Client: The target is the sulfur carrier protein ThiS from Akkermansia.

Target sequence: MAAQNDIMLNGTPYELAEPCSVSRLLELLNMNGNPVVVEHNGAALLPQDFSQATVSPGDRVEIVSIVAGG

Starting nanobody, numbered sequentially: QVQLVESGGGLVQPGGSLRLSCAASGFTLSSYLTGWFRQDPGKEREFVAALSPSGRLPAYADSVKGRFTISRDNAKNTLYLQMNNPKPEDTAVYYCARTKPGAISFGPENLAYWGQGTQVTVSS

Computed backbone of the complex, before any changes:
């Protein structure tokens, strides 16, 4: 399951060494140019909130890309 | 043994409605990004809708947005696609699919399992 430095990302542990913004998380996932929907700890986020929302170890995040890949 | 079994397809008139079901076994729907794609013979797969593991983040193709609704029943481990106001261009075989663990897109490269499909035919 999740380690002490992990978040739960779409139900799977993802290692996050230190808190970062949702924008930064999307960069780490190579999703920073893609239309996505995000929920952080049960709260849906608008794209204008991504740079201000902080993701920390222990958090639960869901991300769904709106555009299907090829 | 992971299995996905689609049902509920059939003939529907334009403007009507139809609900597709996808009974999942061998895994829990709430642990994965899951959803529906459709395919006509000889054509590429077309994304229809996906639902986040929590069930709170649906995503839809533009062609179905506002007409189709994805949902699920966790107690029955069953995913649904409610098809309202179907159009003839929605005619296809509809497949329910599960992605790889942790996937964030419902793209072909991330699909791990899918069912046999259920035919939906919208009369013209």
């Amino acid at each position: 399951m999740a380690a002490q430095n992990d978040i739960m990302l779409n139900g799977t542990p993802y290692e996050l060494a230190e808190p970062c913004s949702v924008s930064r998380l999307l960069e780490l996932l190579n999703m920073n140019g893609n239309p996505v929907v995000v929920e952080h700890n049960g709260a849906a986020l608008l794209p204008q909130d991504f740079s201000q929302a902080t993701v920390s170890p222990g958090d639960r995040v869901e991300i769904v890309s709106i555009v299907a890949g090829g | 043994q992971v299995q996905l079994v689609e049902s509920g397809g059939g003939l529907v008139q334009p403007g009507g409605s139809l609900r597709l079901s996808c009974a999942a076994s061998g895994f829990t729907l709430s642990s994965y990004l899951t959803g529906w794609f459709r395919q006509d013979p000889g054509k590429e797969r077309e994304f229809v809708a996906a639902l986040s593991p929590s069930g709170r983040l649906p995503a839809y193709a533009d062609s179905v947005k506002g007409r189709f609704t994805i949902s699920r029943d966790n107690a029955k481990n069953t995913l649904y696609l409610q098809m309202n106001n179907p159009k003839p261009e929605d005619t296809a075989v509809y497949y329910c699919a599960r992605t790889k663990p942790g996937a964030i897109s419902f793209g072909p490269e991330n699909l791990a399992y899918w069912g046999q499909g259920t035919q939906v035919t919208v009369s013209s």

Consultant: The structures and binding effects discussed here are model predictions, so experiments might show something different.

Client: What does A59L/S105V do, with one substitution in CDR2 and one in CDR3?

Consultant: It comes out ahead in the prediction and becomes the incumbent, the design that subsequent variants build on. Binder A59 only grazes target V64, whereas leucine lies against target V64, S65 and I66. Binder S105 hardly reaches target S65, while valine meets target M31, S65, I66 and V67. Binder F106 also gains a backbone hydrogen bond with target S65, though binder I104 loses target M31. The larger nonpolar side chains probably cover this mostly hydrophobic strand better, but their contributions cannot be separated.

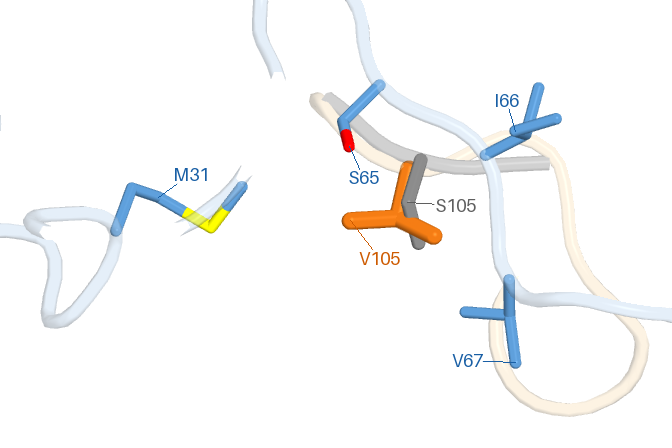
Binder S105V beside target M31, S65, I66 and V67, with the old side chain gray, the new one orange and target residues blue. Only one of the repeated predictions is pictured each time, with dashes for its possible hydrogen bonds; the text follows the consensus of the predictions, so the two can differ.

Client: How about P53L/P101L, replacing a proline in each of those loops?

Consultant: This variant is predicted to bind better, and both substitutions carry forward. Binder L53 still rests on target N10 and exchanges packing against target E62 for a backbone hydrogen bond to it. That makes chemical sense, since leucine has the backbone NH that proline lacks. Binder L101 settles against target T12, which proline scarcely reaches. These gains apparently outweigh the loss of hydrogen bonds from binder S54 to target E62 and from binder G102 to target T12.

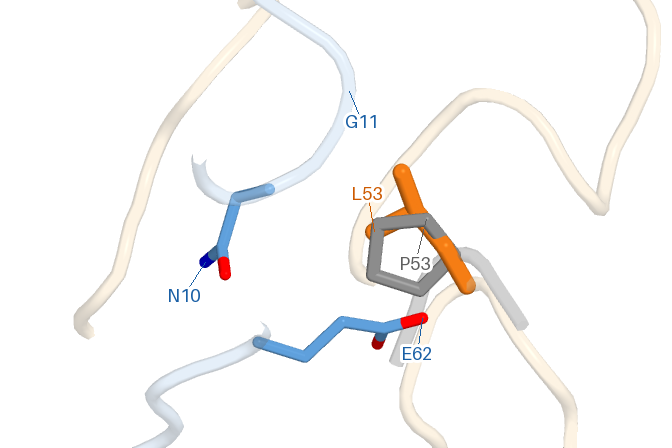
Binder P53L with target N10, G11 and E62.

Client: What happens with S54N/I104M/V105K?

Consultant: It falls far behind in the prediction, so the incumbent stays. Binder M104 reaches more target residues than isoleucine, but K105 gives up valine's contacts with target M31 and I66, and N54 loses the backbone hydrogen bond to target E62. The salt bridge from binder R56 to target E39 also goes, as does binder F106's backbone bond to target S65. Lysine's charge may suit that nonpolar patch poorly, though any of the three could contribute.

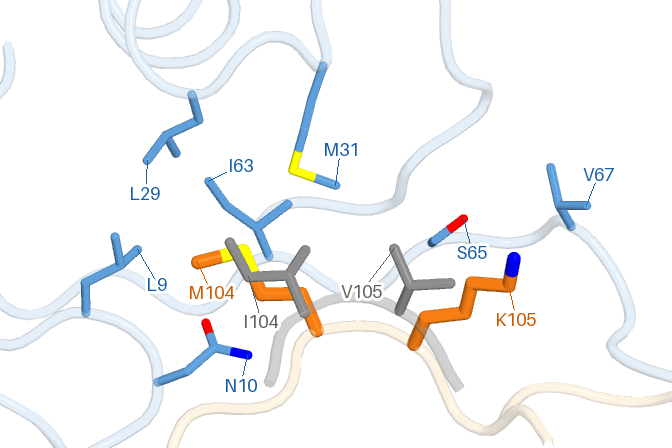
Binder I104M/V105K among target L9, N10, M31, I63 and S65.

Client: And L33M/L53N, in CDR1 and CDR2?

Consultant: Predicted binding is about the same, and neither substitution is kept. Methionine at binder 33 covers target V64 as leucine does. Binder N53 replaces packing against target N10 with a hydrogen bond to its backbone, and keeps the bond to target E62. This looks like an even exchange of interactions.

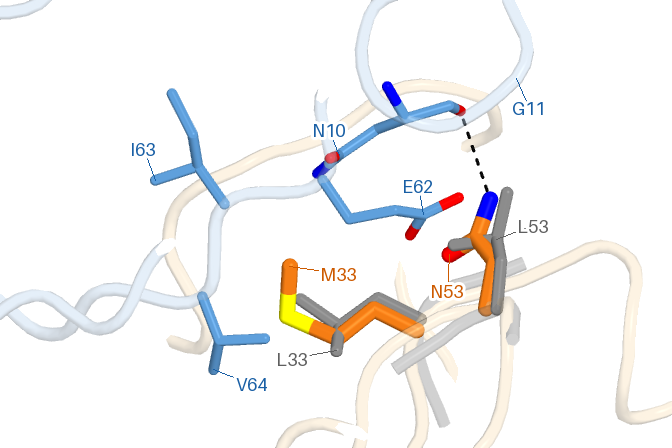
Binder L33M/L53N near target N10, E62 and V64.

Client: What about enlarging three CDR3 residues with I104F/V105L/G107M?

Consultant: That is expected to hurt. Binder F104 keeps its backbone bond with target S65 and shifts from target L9 toward L29 and M31, while binder M107 gains target I66 and V67. However, binder L105 retains only target M31, losing S65 and I66, and binder L59 also loses target S65. The extra bulk may disturb the fit along the strand.

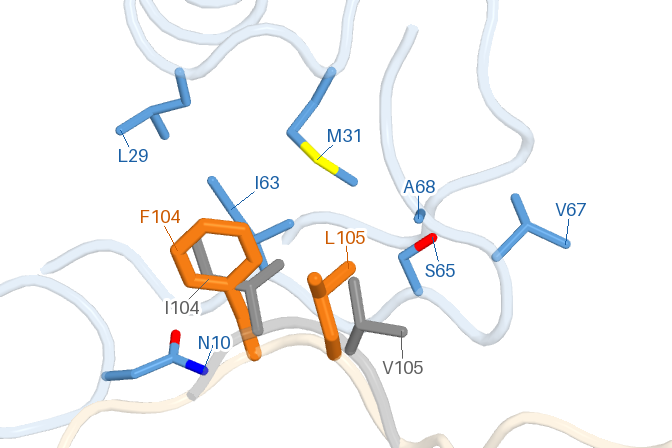
Binder I104F/V105L with target L29, M31, I63 and S65.

Client: How does S52N/L57V/V105H compare?

Consultant: It comes out roughly level in the prediction, leaving the incumbent in place. Binder N52 forms a hydrogen bond to target E62, which serine only brushes. Meanwhile, the shorter binder V57 loses target V38, and binder H105 loses target I66 but holds on to M31. The polar gain may offset the reduced packing.

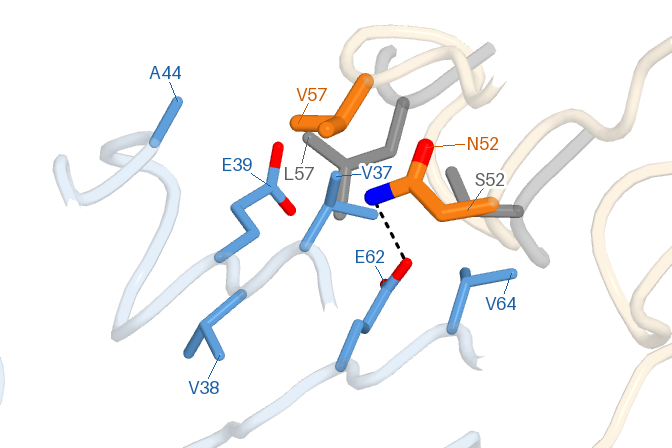
Binder S52N/L57V beside target V37, V38, E39, A44 and E62.

Client: What of L33I/S52A?

Consultant: The pair is predicted to bind worse and is dropped. Binder I33 still sits against target V64, and binder A52, like serine, makes only glancing contact with target E62 and V64. Binder S54 even gains a hydrogen bond to target E62. The contacts do not explain this result.

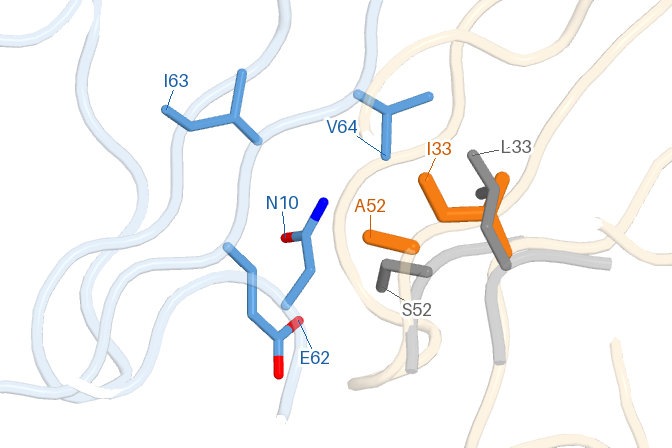
Binder L33I/S52A with target N10, E62, I63 and V64.

Client: Suppose two leucines become polar, with L33N/L59E?

Consultant: Predicted binding is far worse. The model finds no reliable placement for the nanobody, so there are no new contacts to inspect. In the incumbent, both leucines touch target V64, and binder L59 also covers target V37, S65 and I66. Burying an amide and a carboxylate there would probably cost them their interactions with water while offering little in return.

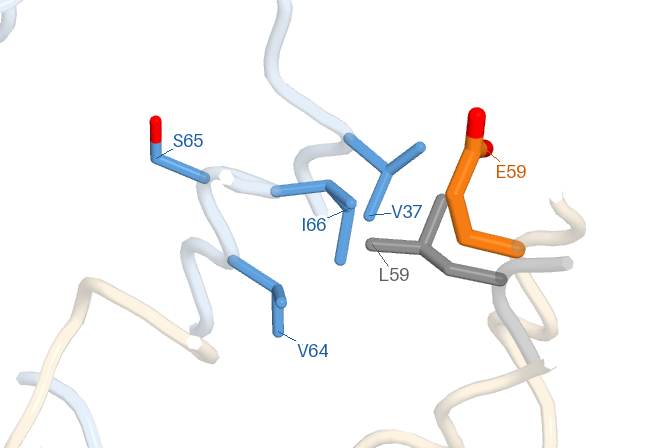
The site of binder L59E, with target V37, V64, S65 and I66.

Client: Where does L53P/G102K land?

Consultant: Far behind the incumbent in the prediction. Restoring proline at binder 53 keeps contact with target N10 but removes the backbone bond to target E62. Binder K102 now leans on target T12, while binder L101 loses that contact and binder A103 loses its backbone bond to target N10. Both loops seem to pay a price, so proline alone cannot be blamed.

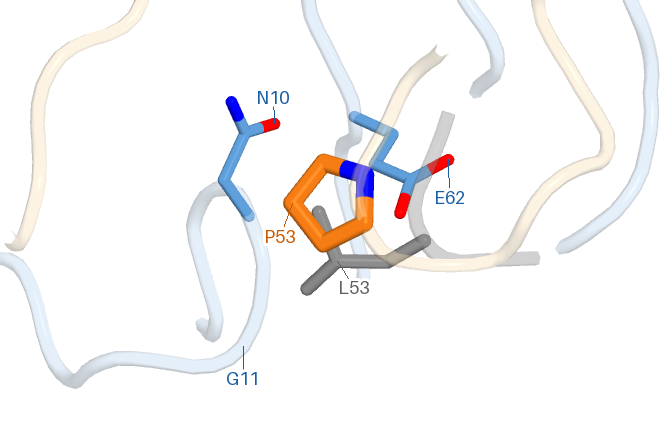
Binder L53P next to target N10, G11 and E62.

Client: What does S52Y/L57R do in CDR2?

Consultant: It is expected to hurt greatly. Binder Y52 makes extensive contact, including hydrogen bonds to the backbone of target V37 and V38. But binder R57 keeps only target A44, abandoning leucine's hold on target V37, V38 and E39. Further away, binder V105 loses target M31 and I66. Tyrosine may be taking over the space leucine fills, shifting the rest of the interface.

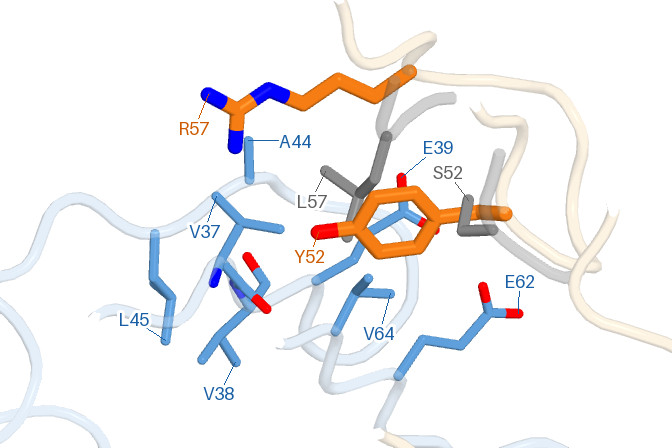
Binder S52Y/L57R among target V37, V38, E39, A44, E62 and V64.

Client: And L57V/F106L, where both residues stay hydrophobic?

Consultant: This variant is predicted to bind much worse. Binder V57 no longer reaches target V38 or A44. Binder L106 keeps the backbone bond with target S65 and adds contact with I66, but neighbouring binder V105 loses target M31 and I66. Since L57V also appears in a variant that comes out level, suspicion falls on F106L or the combination, though the differing companions prevent a clean comparison.

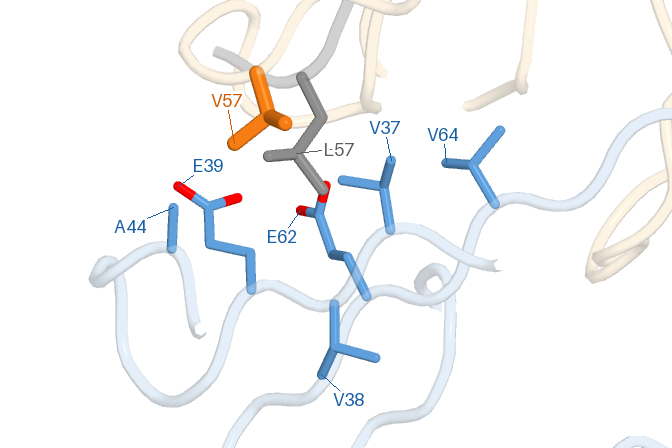
Binder L57V with target V37, V38, E39 and A44.

Client: What is the outcome for L57Y/G102P?

Consultant: It comes out far behind in the prediction, without a trustworthy bound arrangement. Tyrosine may be too large for binder L57's place against target V37, V38, E39 and A44. Proline could also restrict CDR3 where the flexible binder G102 passes target N10 and T12. Both explanations are conjecture.

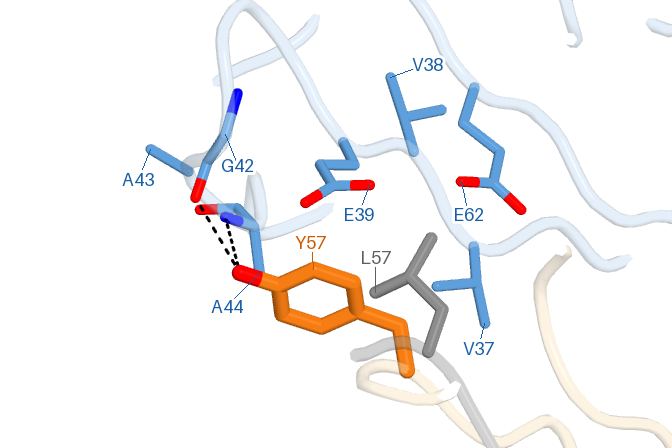
The site of binder L57Y, with target V37, V38, E39 and A44.

Client: How does L57I/G102D/A103L fare?

Consultant: It is predicted to bind far worse, and again its position on the target is uncertain. Isoleucine moves the branch point at binder 57, while the other substitutions add charge and bulk where binder A103's backbone bonds to target N10. That stretch may need small residues, but no dependable new contacts are available to support the idea.

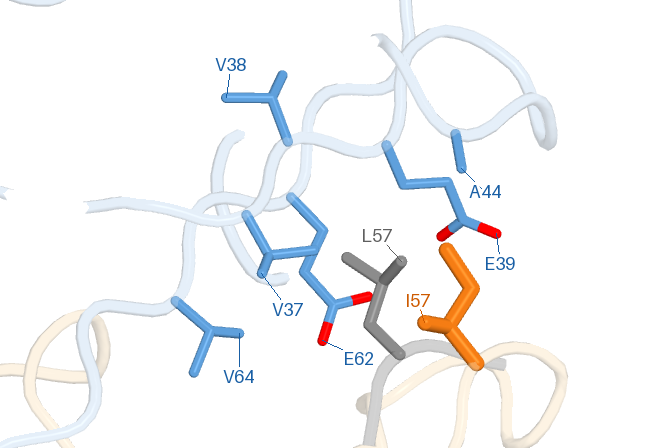
The site of binder L57I, with target V37, V38, E39 and A44.

Client: What about I104Y/F106E in CDR3?

Consultant: Those substitutions are expected to hurt badly, and no convincing complex emerges. In the incumbent, both positions form backbone hydrogen bonds with target S65, and binder I104 nestles against target L9 and I63. A bulky, hydroxyl-bearing ring and a nearby negative charge might keep the loop from pairing with that strand.

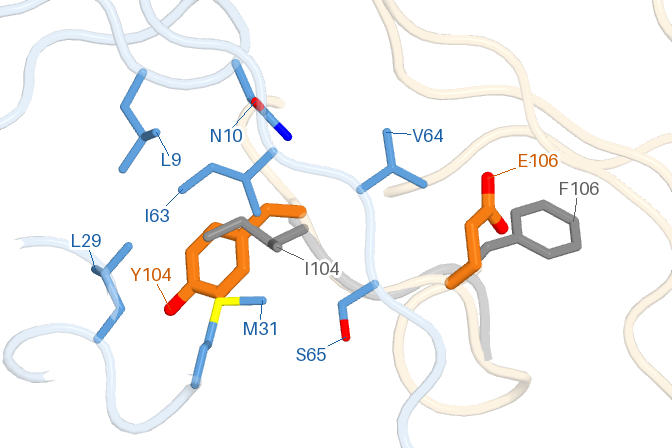
The sites of binder I104Y/F106E, with target L9, M31, I63 and S65.

Client: And S54Y/G102A?

Consultant: The prediction puts it far behind. Binder Y54 lies against target R60 and E62 but gives up serine's hydrogen bond to target E39, while binder A102 gains target T12. Elsewhere, binder L57, L59 and V105 lose target V38, S65 and I66, respectively. The new contacts may come at the expense of the established fit along the strands.

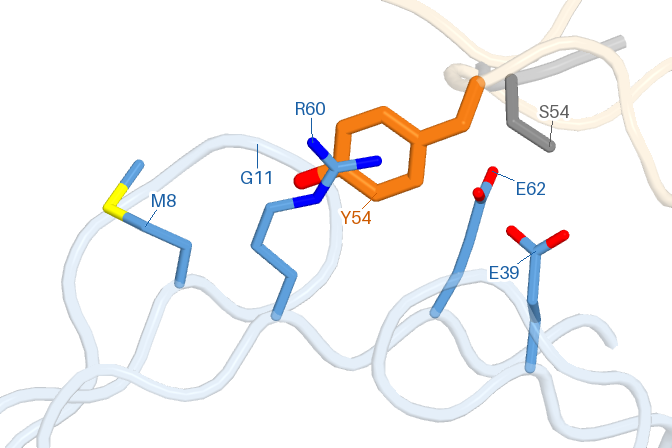
Binder S54Y beside target E39, R60 and E62.

Client: What follows from S52Y/R56H/L57H?

Consultant: It is predicted to bind worse. Binder Y52 again spreads over target V37, E39, E62 and V64, but binder H56 loses arginine's salt bridge to target E39. Binder H57 hydrogen-bonds to that glutamate while leaving target V37 and V38, and binder L59 loses target S65 and I66. Histidine, shorter and mostly uncharged, is probably a poor stand-in for arginine, although the lost packing could matter as much.

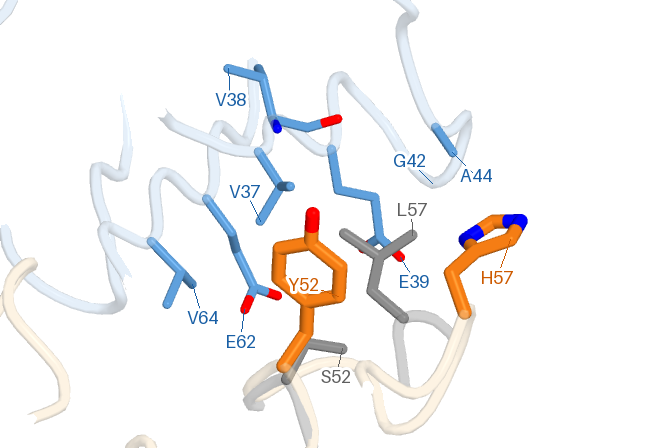
Binder S52Y/L57H near target V37, V38, E39 and A44, with the old binder superimposed on the new pose.

Client: How about S54N/P108V?

Consultant: This one comes out far behind in the prediction. Binder N54 preserves the hydrogen bonds to target E39 and E62, whereas binder V108 loses proline's contact with target V67 and finds no lasting replacement. Proline's rigidity may help shape CDR3. Still, both variants containing S54N fare very poorly, so the asparagine may share responsibility.

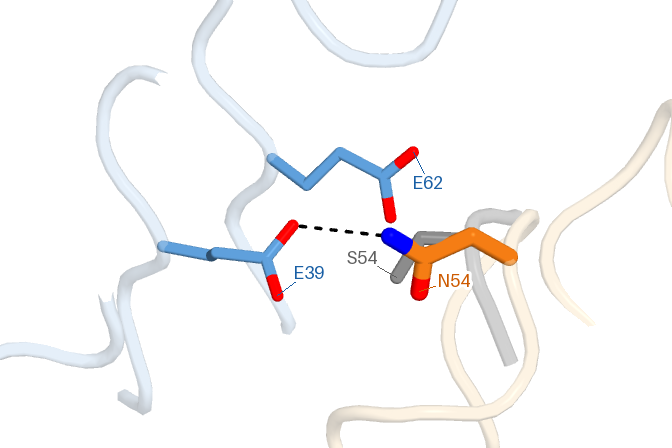
Binder S54N with target E39 and E62.

Client: What does L33I/P58D/A103S give, with a substitution in each CDR?

Consultant: It is predicted to bind better and becomes the incumbent. Binder I33 keeps target V64, binder S103 keeps the backbone bond to target N10, and binder 58 has no persistent target contact before or after. The gains appear elsewhere: binder S54 adds a hydrogen bond to target E62, and binder I104 meets target M31. A subtle change in loop shape is plausible, but the contacts single out no substitution, and L33I also occurs in a variant that falls behind.

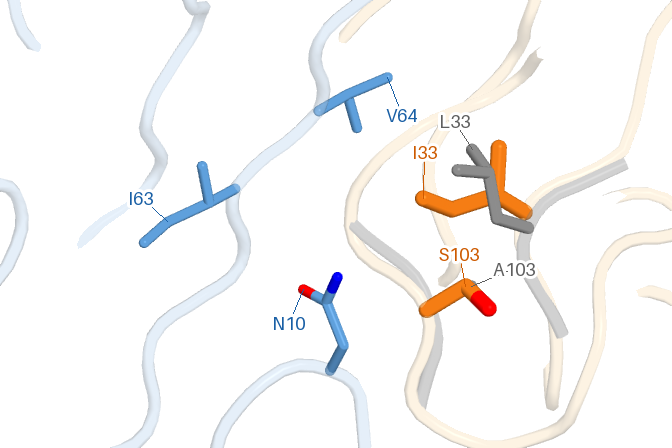
Binder L33I/A103S near target N10, I63 and V64.

Client: From that incumbent, what does S54D/S103K do?

Consultant: It is expected to hurt, so neither substitution is kept. Binder D54 gains a salt bridge with target R60, but replaces serine's side-chain hydrogen bonds to target E39 and E62 with a negative charge close to both. Repulsion plausibly outweighs the new attraction. Binder K103 retains the backbone bond to target N10, though binder I104 loses target M31, so the lysine may contribute too.

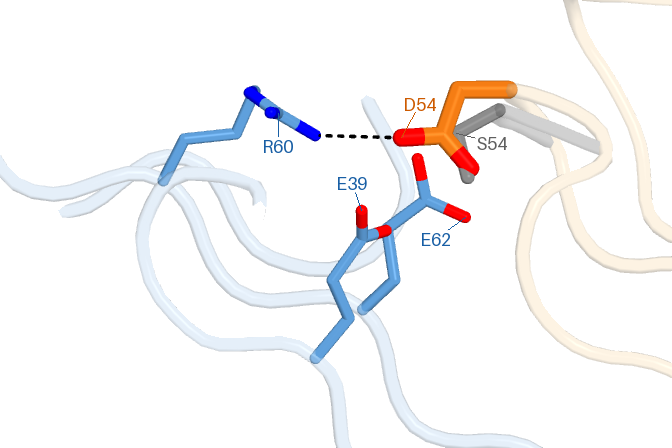
Binder S54D among target E39, R60 and E62.

Client: Which design is best overall?

Consultant: The one carrying L33I/P53L/P58D/A59L/P101L/A103S/S105V. It is predicted to bind far better than the starting nanobody, with a confidently modelled interface.

Final sequence: QVQLVESGGGLVQPGGSLRLSCAASGFTLSSYITGWFRQDPGKEREFVAALSLSGRLDLYADSVKGRFTISRDNAKNTLYLQMNNPKPEDTAVYYCARTKLGSIVFGPENLAYWGQGTQVTVSS

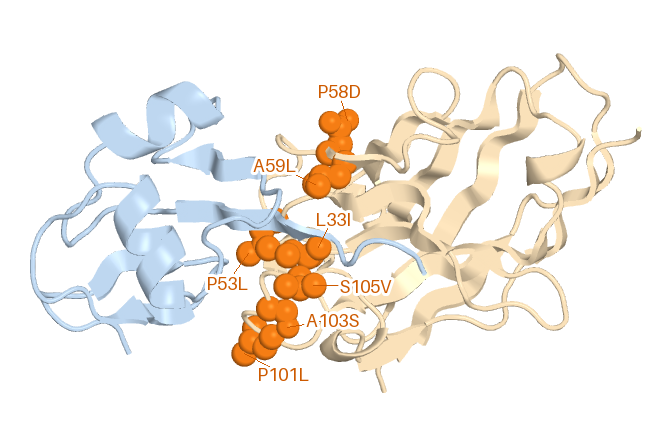
The whole final complex, with the target pale blue, the binder pale orange and side chains that differ from the start as orange spheres.

Client: So what does this target want from a binder?

Consultant: The predictions favor backbone pairing surrounded by well-fitted hydrophobic side chains. Binder I104 and F106 hydrogen-bond to the backbone of target S65. Isoleucine at binder 104 fits against target L29, M31 and I63, and valine at binder 105 covers target M31, I66 and V67. Leucines at binder 57 and 59 span the surface around target V37, while binder I33, framework F47 and P108 cover target V64, I66 and V67, respectively.

At the acidic patch of target E39 and E62, they favor small hydrogen-bond donors at binder 52 and 54, an available backbone NH at 53 and arginine at 56. Near target N10 and T12, they favor leucine at binder 101, followed by glycine and a small residue.

They disfavor charged residues on the hydrophobic surface, an acid at binder 54, tyrosine at 52 or 54, aromatic rings at 104, and replacing binder G102 or P108. Every variant combines substitutions, so these preferences are inferences, but added contacts repeatedly fail to improve predicted binding when the packing of binder L57, L59 or V105 suffers.